# Minibinder variants against pyridoxamine 5-phosphate oxidase

Target, pyridoxamine 5-phosphate oxidase: MVALTQDMQELFKGTKYFALATASKDGDPNVVPIGMAILMDPETIWIGNQFFHQTLANVKENPRISLLVWTAGVPGCLKLKGDVTVVEKGPDYEKMYQMVKERKPALECKGLLIMKIANVFDCRSGAEAGKRLL

Starting minibinder, 68 residues: SNYFAKFDDMPKEEAAASARILKYAFEHSDDFRDFRNSPELTEAVKKAMSLVKNGQPKEAVKVLMQYV

Predicted complex (target, then binder):
Amino acid sequence: MVALTQDMQELFKGTKYFALATASKDGDPNVVPIGMAILMDPETIWIGNQFFHQTLANVKENPRISLLVWTAGVPGCLKLKGDVTVVEKGPDYEKMYQMVKERKPALECKGLLIMKIANVFDCRSGAEAGKRLL
Amino acid sequence: SNYFAKFDDMPKEEAAASARILKYAFEHSDDFRDFRNSPELTEAVKKAMSLVKNGQPKEAVKVLMQYV
């Protein structure tokens, strides 16, 4: 488990949409843009499942994910790796449900993926590209 | 720190590209299959593409972000 630095937290909070990468247990990759990824504390990200299919199937059999914290035209880029827990009932799910309802009224939260951050990498271009930061 | 810029400062060209990426994902990604061709999402995509054509790509992104 690693904690994002203050600058990394500011990049996360300024990013509007993320690329979420998952894979089946056999390694078949999937990537999808997502908008409901919330930094709950420096080690923990909540991801809302409003419409997942392949993503949900993947994380149920292979909990390792990669999250790209980057939006075209916004400076900075991080790759976060970690493991998710699927939560589809209880107080954490209900809290996420209300946050989705407030922020994305056209969508309904069907579940919650709780990501614990394991590694942080720089994905900007340049001499430090791909460097493990944490 | 000034490490990161605000999302609302996105240049028009990058905002237009973001809108097109989201449109492509809505139309082709398996994760969006339940919403593909829904009247609500179809109208949102249509509105967003009109906004891009009219020189308002940041507003197009804001419309589409309601569905991601």
């Amino acid at each position: 488990m690693v904690a994002l630095t203050q600058d990394m937290q500011e990049l996360f909070k300024g990013t509007k949409y993320f690329a979420l990468a998952t894979a089946s247990k056999d390694g078949d990759p999937n990537v999808v843009p997502i908008g409901m990824a919330i930094l709950m504390d420096p080690e923990t990200i909540w991801i809302g499942n409003q419409f997942f299919h392949q993503t949900l199937a993947n994380v149920k059999e292979n909990p390792r994910i990669s999250l790209l914290v980057w939006t075209a035209g916004v400076p900075g880029c991080l790759k976060l790796k970690g493991d998710v827990t699927v939560v589809e009932k209880g107080p954490d799910y209900e809290k996420m449900y209300q946050m989705v309802k407030e922020r994305k009224p056209a969508l309904e939260c069907k579940g919650l993926l709780i990501m614990k951050i394991a590694n942080v990498f720089d994905c900007r271009s340049g001499a430090e590209a791909g460097k493990r930061l944490l | 720190s000034n490490y990161f810029a605000k999302f609302d400062d996105m240049p028009k060209e990058e905002a237009a590209a973001s809108a097109r990426i989201l449109k492509y994902a809505f139309e082709h990604s398996d994760d969006f299959r339940d919403f593909r061709n829904s009247p609500e999402l179809t109208e949102a995509v249509k509105k967003a593409m009109s906004l891009v054509k009219n020189g308002q790509p940041k507003e197009a992104v804001k419309v589409l972000m309601q569905y991601v």

In the starting model, the binder's loop from D30 to F35 lay against target N30, V32, P33 and the stretch from F51 to T55. Binder helix 2 crossed target Y17, P33 and A72, helix 1 met target K16, and the C-terminal end reached target Y17, I34, K104 and A106.

All structures and effects described here were computed, and none rests on a binding measurement. Each mutant was built from, and compared with, the best design up to that point, called the reference. Mutations are always in the binder and were carried forward only where stated.

## 1. F4A and D30H

F4A with D30H was predicted to diminish binding. Binder F4 had no stable target contact, while D30 had hydrogen-bonded to the backbone of target Q54. The mutant could not be placed reliably, so its contacts and each mutation's share of the loss remained unknown.

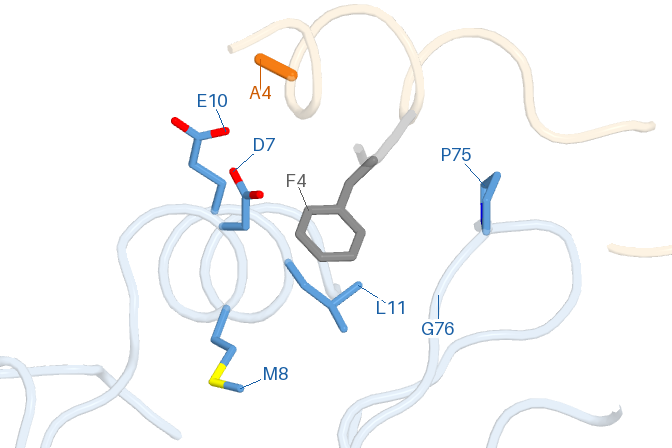
F4A overlaid on the reference pose near target D7, L11 and P75, with the old side chain gray, the new one orange and target residues blue. Each close-up shows one of several predicted models, with close polar atoms joined by dashes; a bond that most other predictions lack is treated as absent in the text.

## 2. A5I

A5I was predicted to be tolerated, without benefit. The alanine in helix 1 had made no lasting contact. Isoleucine reached target V74, but this extra hydrophobic contact apparently added little.

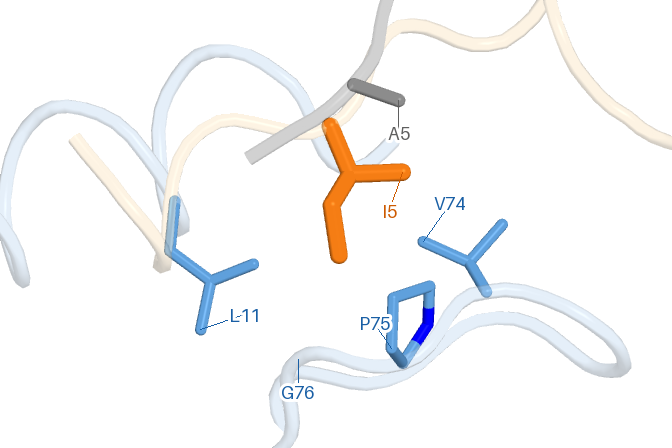
A5I beside target L11, V74 and P75.

## 3. S18I

S18I was expected to enhance affinity and became the reference. In helix 2, serine had hydrogen-bonded to target Y17. Isoleucine gave up that bond but rested against both Y17 and target W70, while binder M10 gained contact with target A72. Covering the aromatic patch plausibly outweighed the lost bond.

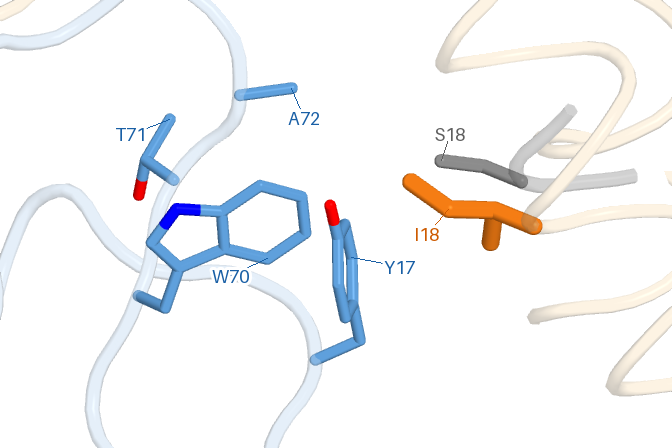
S18I with target Y17, W70 and A72.

## 4. I21M and F35Q

Together, I21M and F35Q were predicted to boost binding, and both were kept. Methionine in helix 2 reached target P33, where isoleucine had lacked a steady partner. In the loop, glutamine retained phenylalanine's contact with target F51 but not L107, and binder F4 left target L11. Methionine's longer reach may have helped, though neither mutation was tested alone.

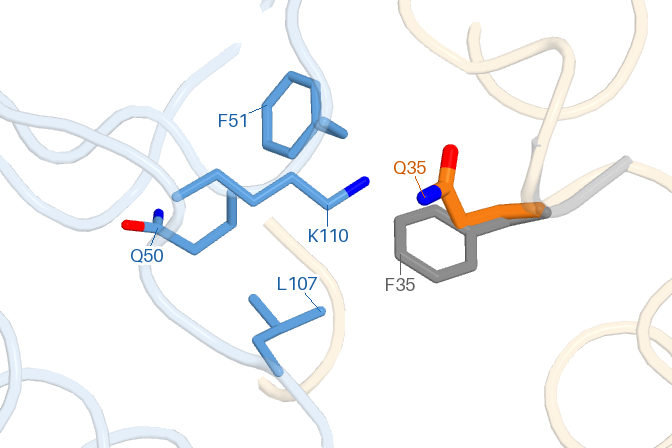
F35Q near target F51, L107 and K110.

## 5. F4Y

F4Y was predicted to be harmless, but no improvement. Phenylalanine in helix 1 had only grazed target K16, whereas tyrosine lay against target D7 and L11. The reference stayed unchanged.

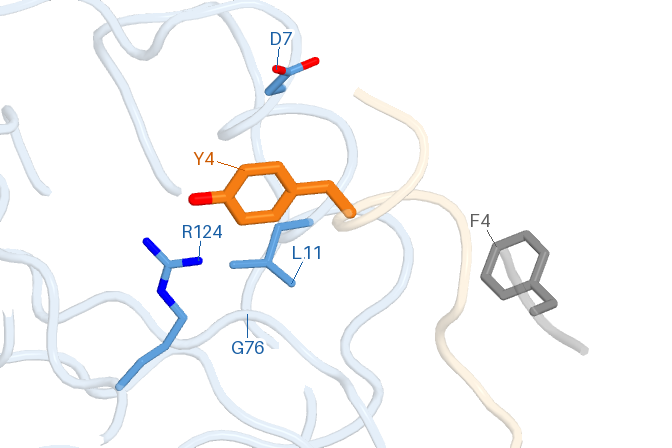
F4Y near target D7 and L11, with the old binder overlaid on the new pose.

## 6. F32W

F32W was expected to reduce affinity. Tryptophan touched target V32, P33 and F51, as the loop's phenylalanine had, and binder E14 and D31 gained contacts with target W70 and H53, respectively. The contacts did not explain the loss; the larger ring may have fitted less comfortably.

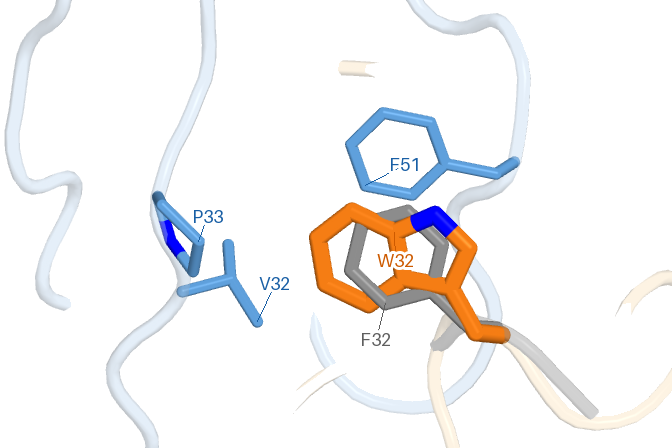
F32W against target V32, P33 and F51.

## 7. D31K and D34L

The pair D31K and D34L was predicted to be severely damaging. Binder D31 had hydrogen-bonded to target N30, T55 and the backbone from H53 to T55, while D34 had bonded to target H53. No dependable placement emerged for the mutant. Lysine cannot accept hydrogen bonds as a carboxylate does, and leucine's side chain forms none, so either could have contributed.

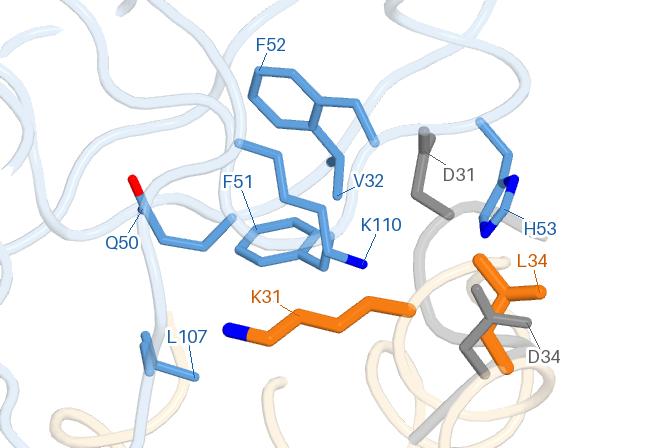
D31K and D34L overlaid on the reference pose near target F51, F52, H53 and K110.

## 8. E14I

E14I was predicted to be harmful. Both glutamate and isoleucine touched target A72 from helix 2, so the contacts left this result unexplained.

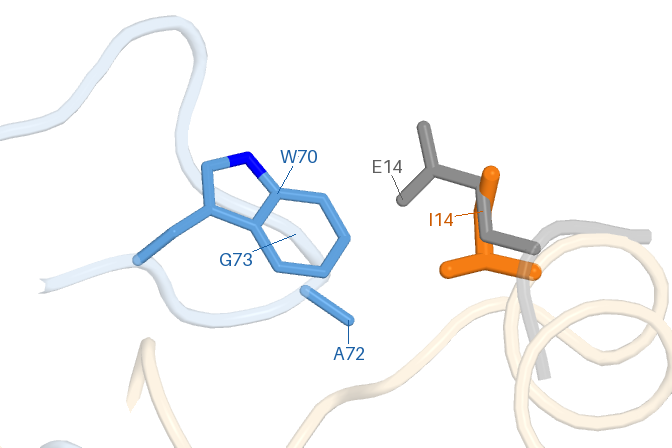
E14I beside target W70, A72 and G73.

## 9. L22S and Y67F

Combining L22S with Y67F was predicted to diminish binding. In helix 2, serine traded leucine's contact with target P33 for a hydrogen bond to target Y17. Position 67 stayed against target A106. Binder V68 gained target P33, but M21 lost it and F32 lost target V32. Thinner hydrophobic cover around the proline was a plausible cause, although Y67F could not be excluded.

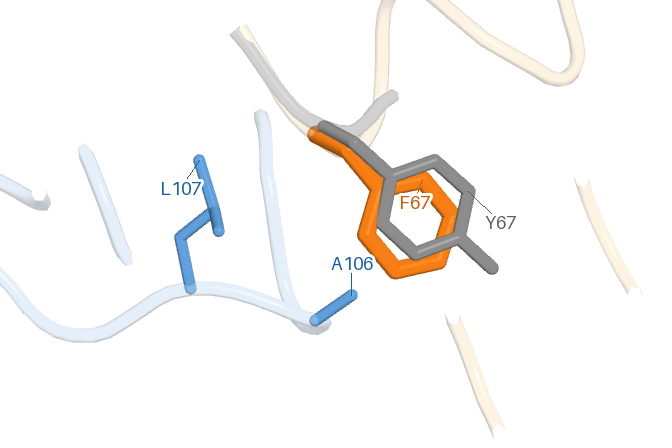
Y67F next to target A106 and L107.

## 10. Y67L and V68W

Y67L plus V68W was expected to reduce affinity sharply. Binder Y67 had rested on target A106, while the terminal V68 had touched target I34 and bonded through its backbone to target K104. The mutant's position on the target was uncertain, so crowding by tryptophan remained only a guess.

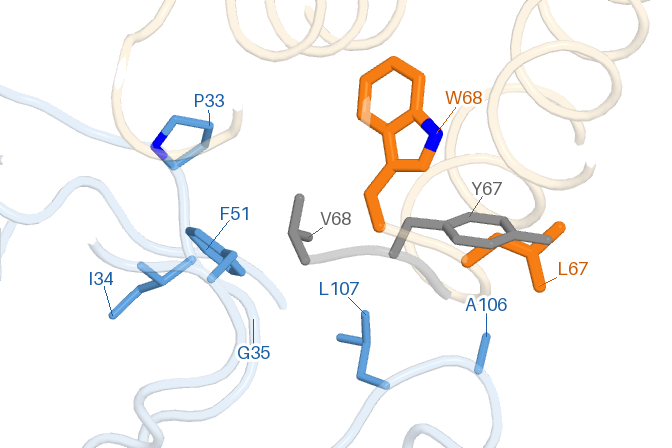
Y67L and V68W overlaid on the reference pose near target I34, G35 and A106.

## 11. K6Q and F32L

K6Q with F32L was predicted to be damaging. Leucine kept contact with target F51 but lost V32 and P33. In helix 1, position 6 switched from target V74 to K16, and binder Y3 gained target G35, R103 and K104; binder M10 left target A72. Losing the loop's aromatic ring may have outweighed the gains, but the mutations were not separated.

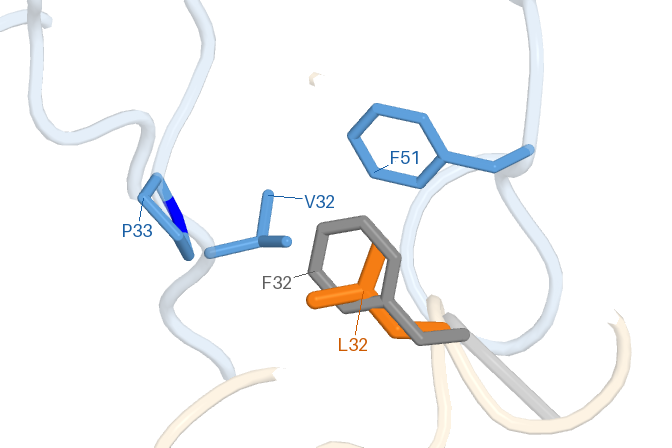
F32L with target V32, P33 and F51.

## 12. R33Y

R33Y was predicted to be very harmful. Tyrosine still lay against target H53 but lacked arginine's hydrogen bond to it. Binder D30 also lost its bond to the backbone of target Q54, although D31 now touched that residue. Arginine therefore seemed to support the loop's wider polar network.

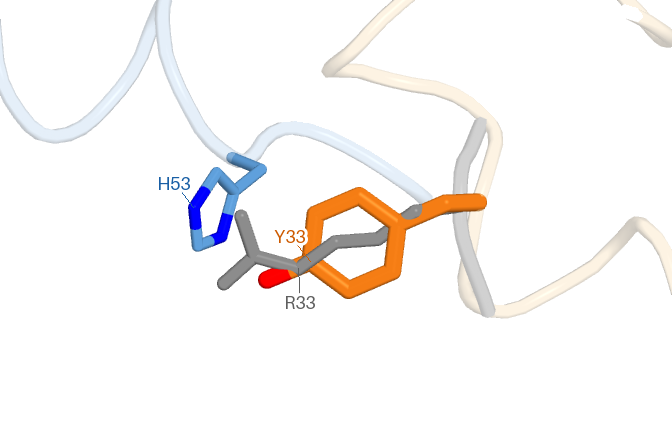
R33Y beside target H53.

## 13. Q35I

Q35I was expected to reduce affinity. The loop's glutamine had leaned on target F51, whereas isoleucine held no consistent contact. Its shorter, β-branched shape may have been unable to reach the ring.

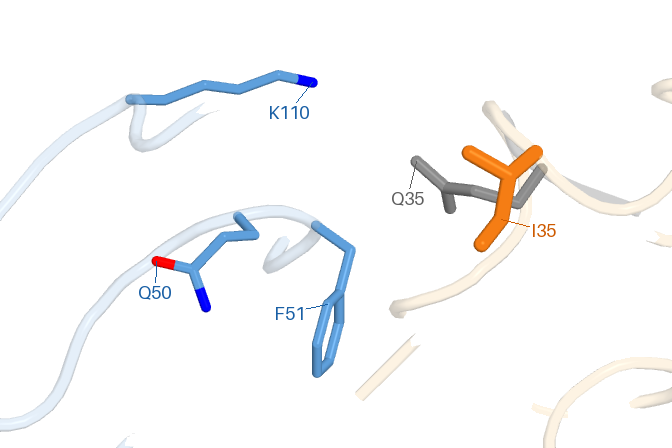
Q35I near target Q50, F51 and K110.

## 14. I18S and F32Y

I18S with F32Y was predicted to be advantageous, and both entered the reference. Tyrosine preserved the contacts with target V32, P33 and F51 and added a hydrogen bond to the P33 backbone. Serine restored the bond to target Y17. Binder E14, M21 and V68 gained target G73, Y17 and G35, respectively, while M10 lost target A72. Since isoleucine had earlier outranked serine, tyrosine was the likelier contributor, though it was never tested alone.

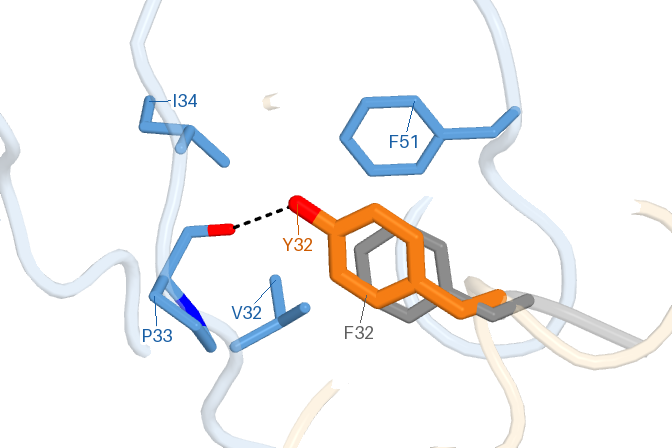
F32Y against target V32, P33, I34 and F51.

## 15. D31E

D31E was predicted to diminish binding greatly. Glutamate kept the hydrogen bonds along target H53 to T55 but lost the one to target N30. Binder D30 also lost its bond to target Q54, and D34 no longer nestled against target H53. With the charge unchanged, the extra methylene probably disturbed a closely fitted loop.

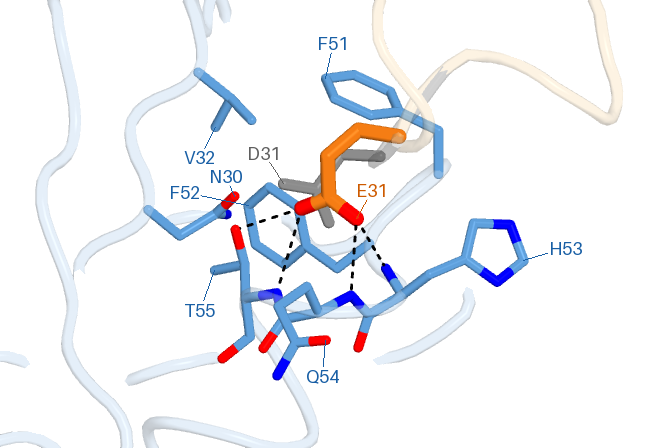
D31E among target N30, H53, Q54 and T55.

## 16. Q35L

Q35L was predicted to be tolerated and was not retained. Leucine kept glutamine's contact with target F51 and added L107, while binder V68 lost target G35. Greater hydrophobicity here brought no evident advantage.

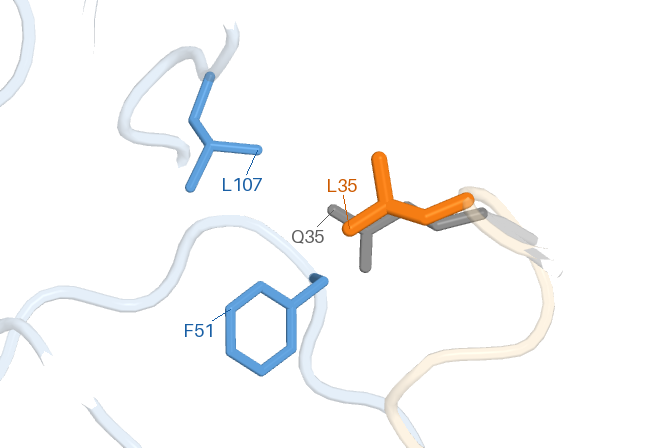
Q35L beside target F51 and L107.

## 17. Y32V and R33D

Y32V and R33D together were expected to reduce affinity markedly. Valine lost tyrosine's contacts with target V32, P33 and F51 and merely brushed H53. Aspartate lost arginine's bond to target H53 and only skimmed F51 and F52. The binder shifted: its Y3 gained target G35, R103 and K104, while its P11, M21 and D30 lost contacts. Both shorter side chains probably loosened the loop's hold.

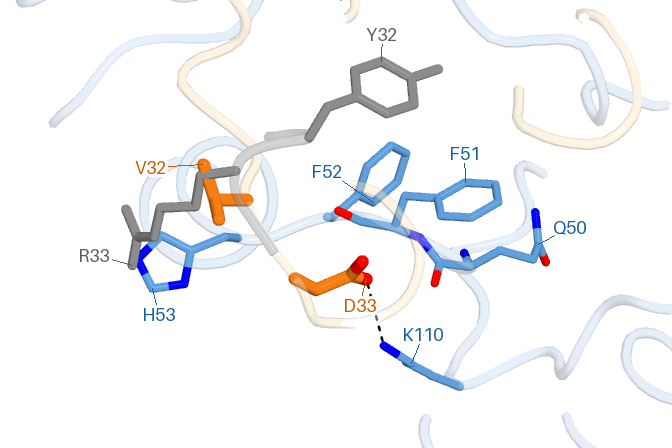
Y32V and R33D near target F51, F52 and H53, with the old binder overlaid on the new pose.

## 18. E14Q and R33N

E14Q with R33N was predicted to be highly damaging. Glutamine preserved the contacts with target A72 and G73, but asparagine lost arginine's hold on target H53, and binder D31 left target F51. New contacts from binder Y3, F4 and M65 did not compensate. R33N was the likelier cause, given the result for R33Y alone.

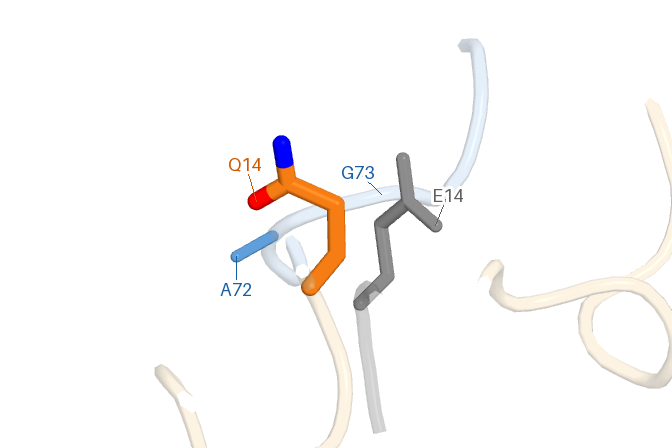
E14Q next to target A72 and G73.

## 19. F4Y and K6Q

Pairing F4Y with K6Q was predicted to boost binding, and both were kept. Neither helix 1 position had a stable contact in the reference. Tyrosine now hydrogen-bonded to the backbone of target R103, while glutamine lay against target K16 and bonded to it through its own backbone. Binder Y3 gained target R103 and K104, and V68 lost target G35. F4Y alone had been neutral in an earlier reference, so the gain may have depended on K6Q or the changed background.

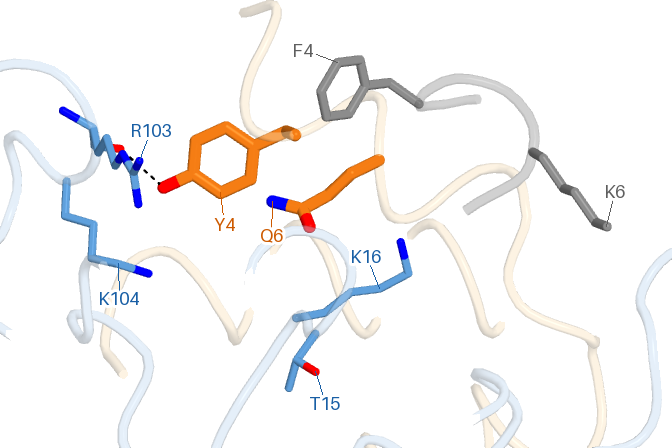
F4Y and K6Q near target K16, R103 and K104, with the old binder overlaid on the new pose.

## The resulting design and the target's preferences

Mutant 19 was the best overall, with the sequence: SNYYAQFDDMPKEEAAASARMLKYAFEHSDDYRDQRNSPELTEAVKKAMSLVKNGQPKEAVKVLMQYV

It differed from the start by F4Y, K6Q, I21M, F32Y and F35Q. It ranked far higher in the predictions, and its interface was modelled with confidence.

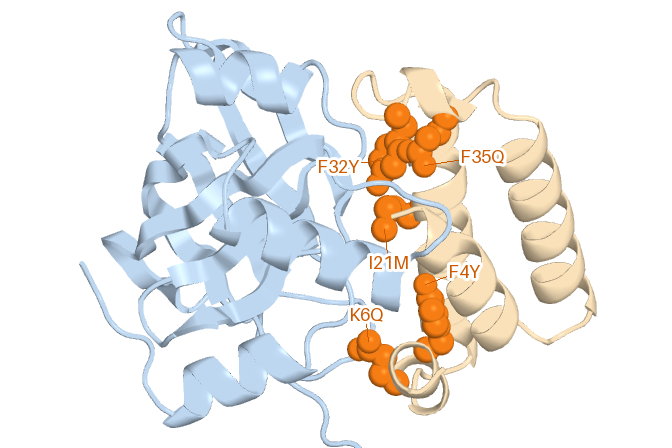
The final complex, with the target pale blue, the binder pale orange and side chains that differ from the start as orange spheres.

Above all, the predictions favored a closely fitted binder loop: aspartate at 31 for the hydrogen bonds to target N30 and H53 to T55, arginine at 33 for target H53, and a medium-sized aromatic at 32, with tyrosine also bonding to the backbone of target P33. Binder D30 and D34 added hydrogen bonds, though neither was varied alone. At 35, glutamine or leucine served comparably against target F51.

Outside the loop, the favored designs placed hydrophobic M21 and L22 over target P33, serine or isoleucine at 18 against target Y17, and glutamate at 14 by target A72. They retained Y67 and V68, and the best paired Y4 with Q6 near target R103 and K16.

The predictions argued against lengthening binder D31, replacing R33, or using tryptophan at 32 or isoleucine at 14 or 35. Lysine at 31, aliphatic residues at 32, serine at 22 and tryptophan at 68 also fared poorly, although each was seen only alongside another mutation.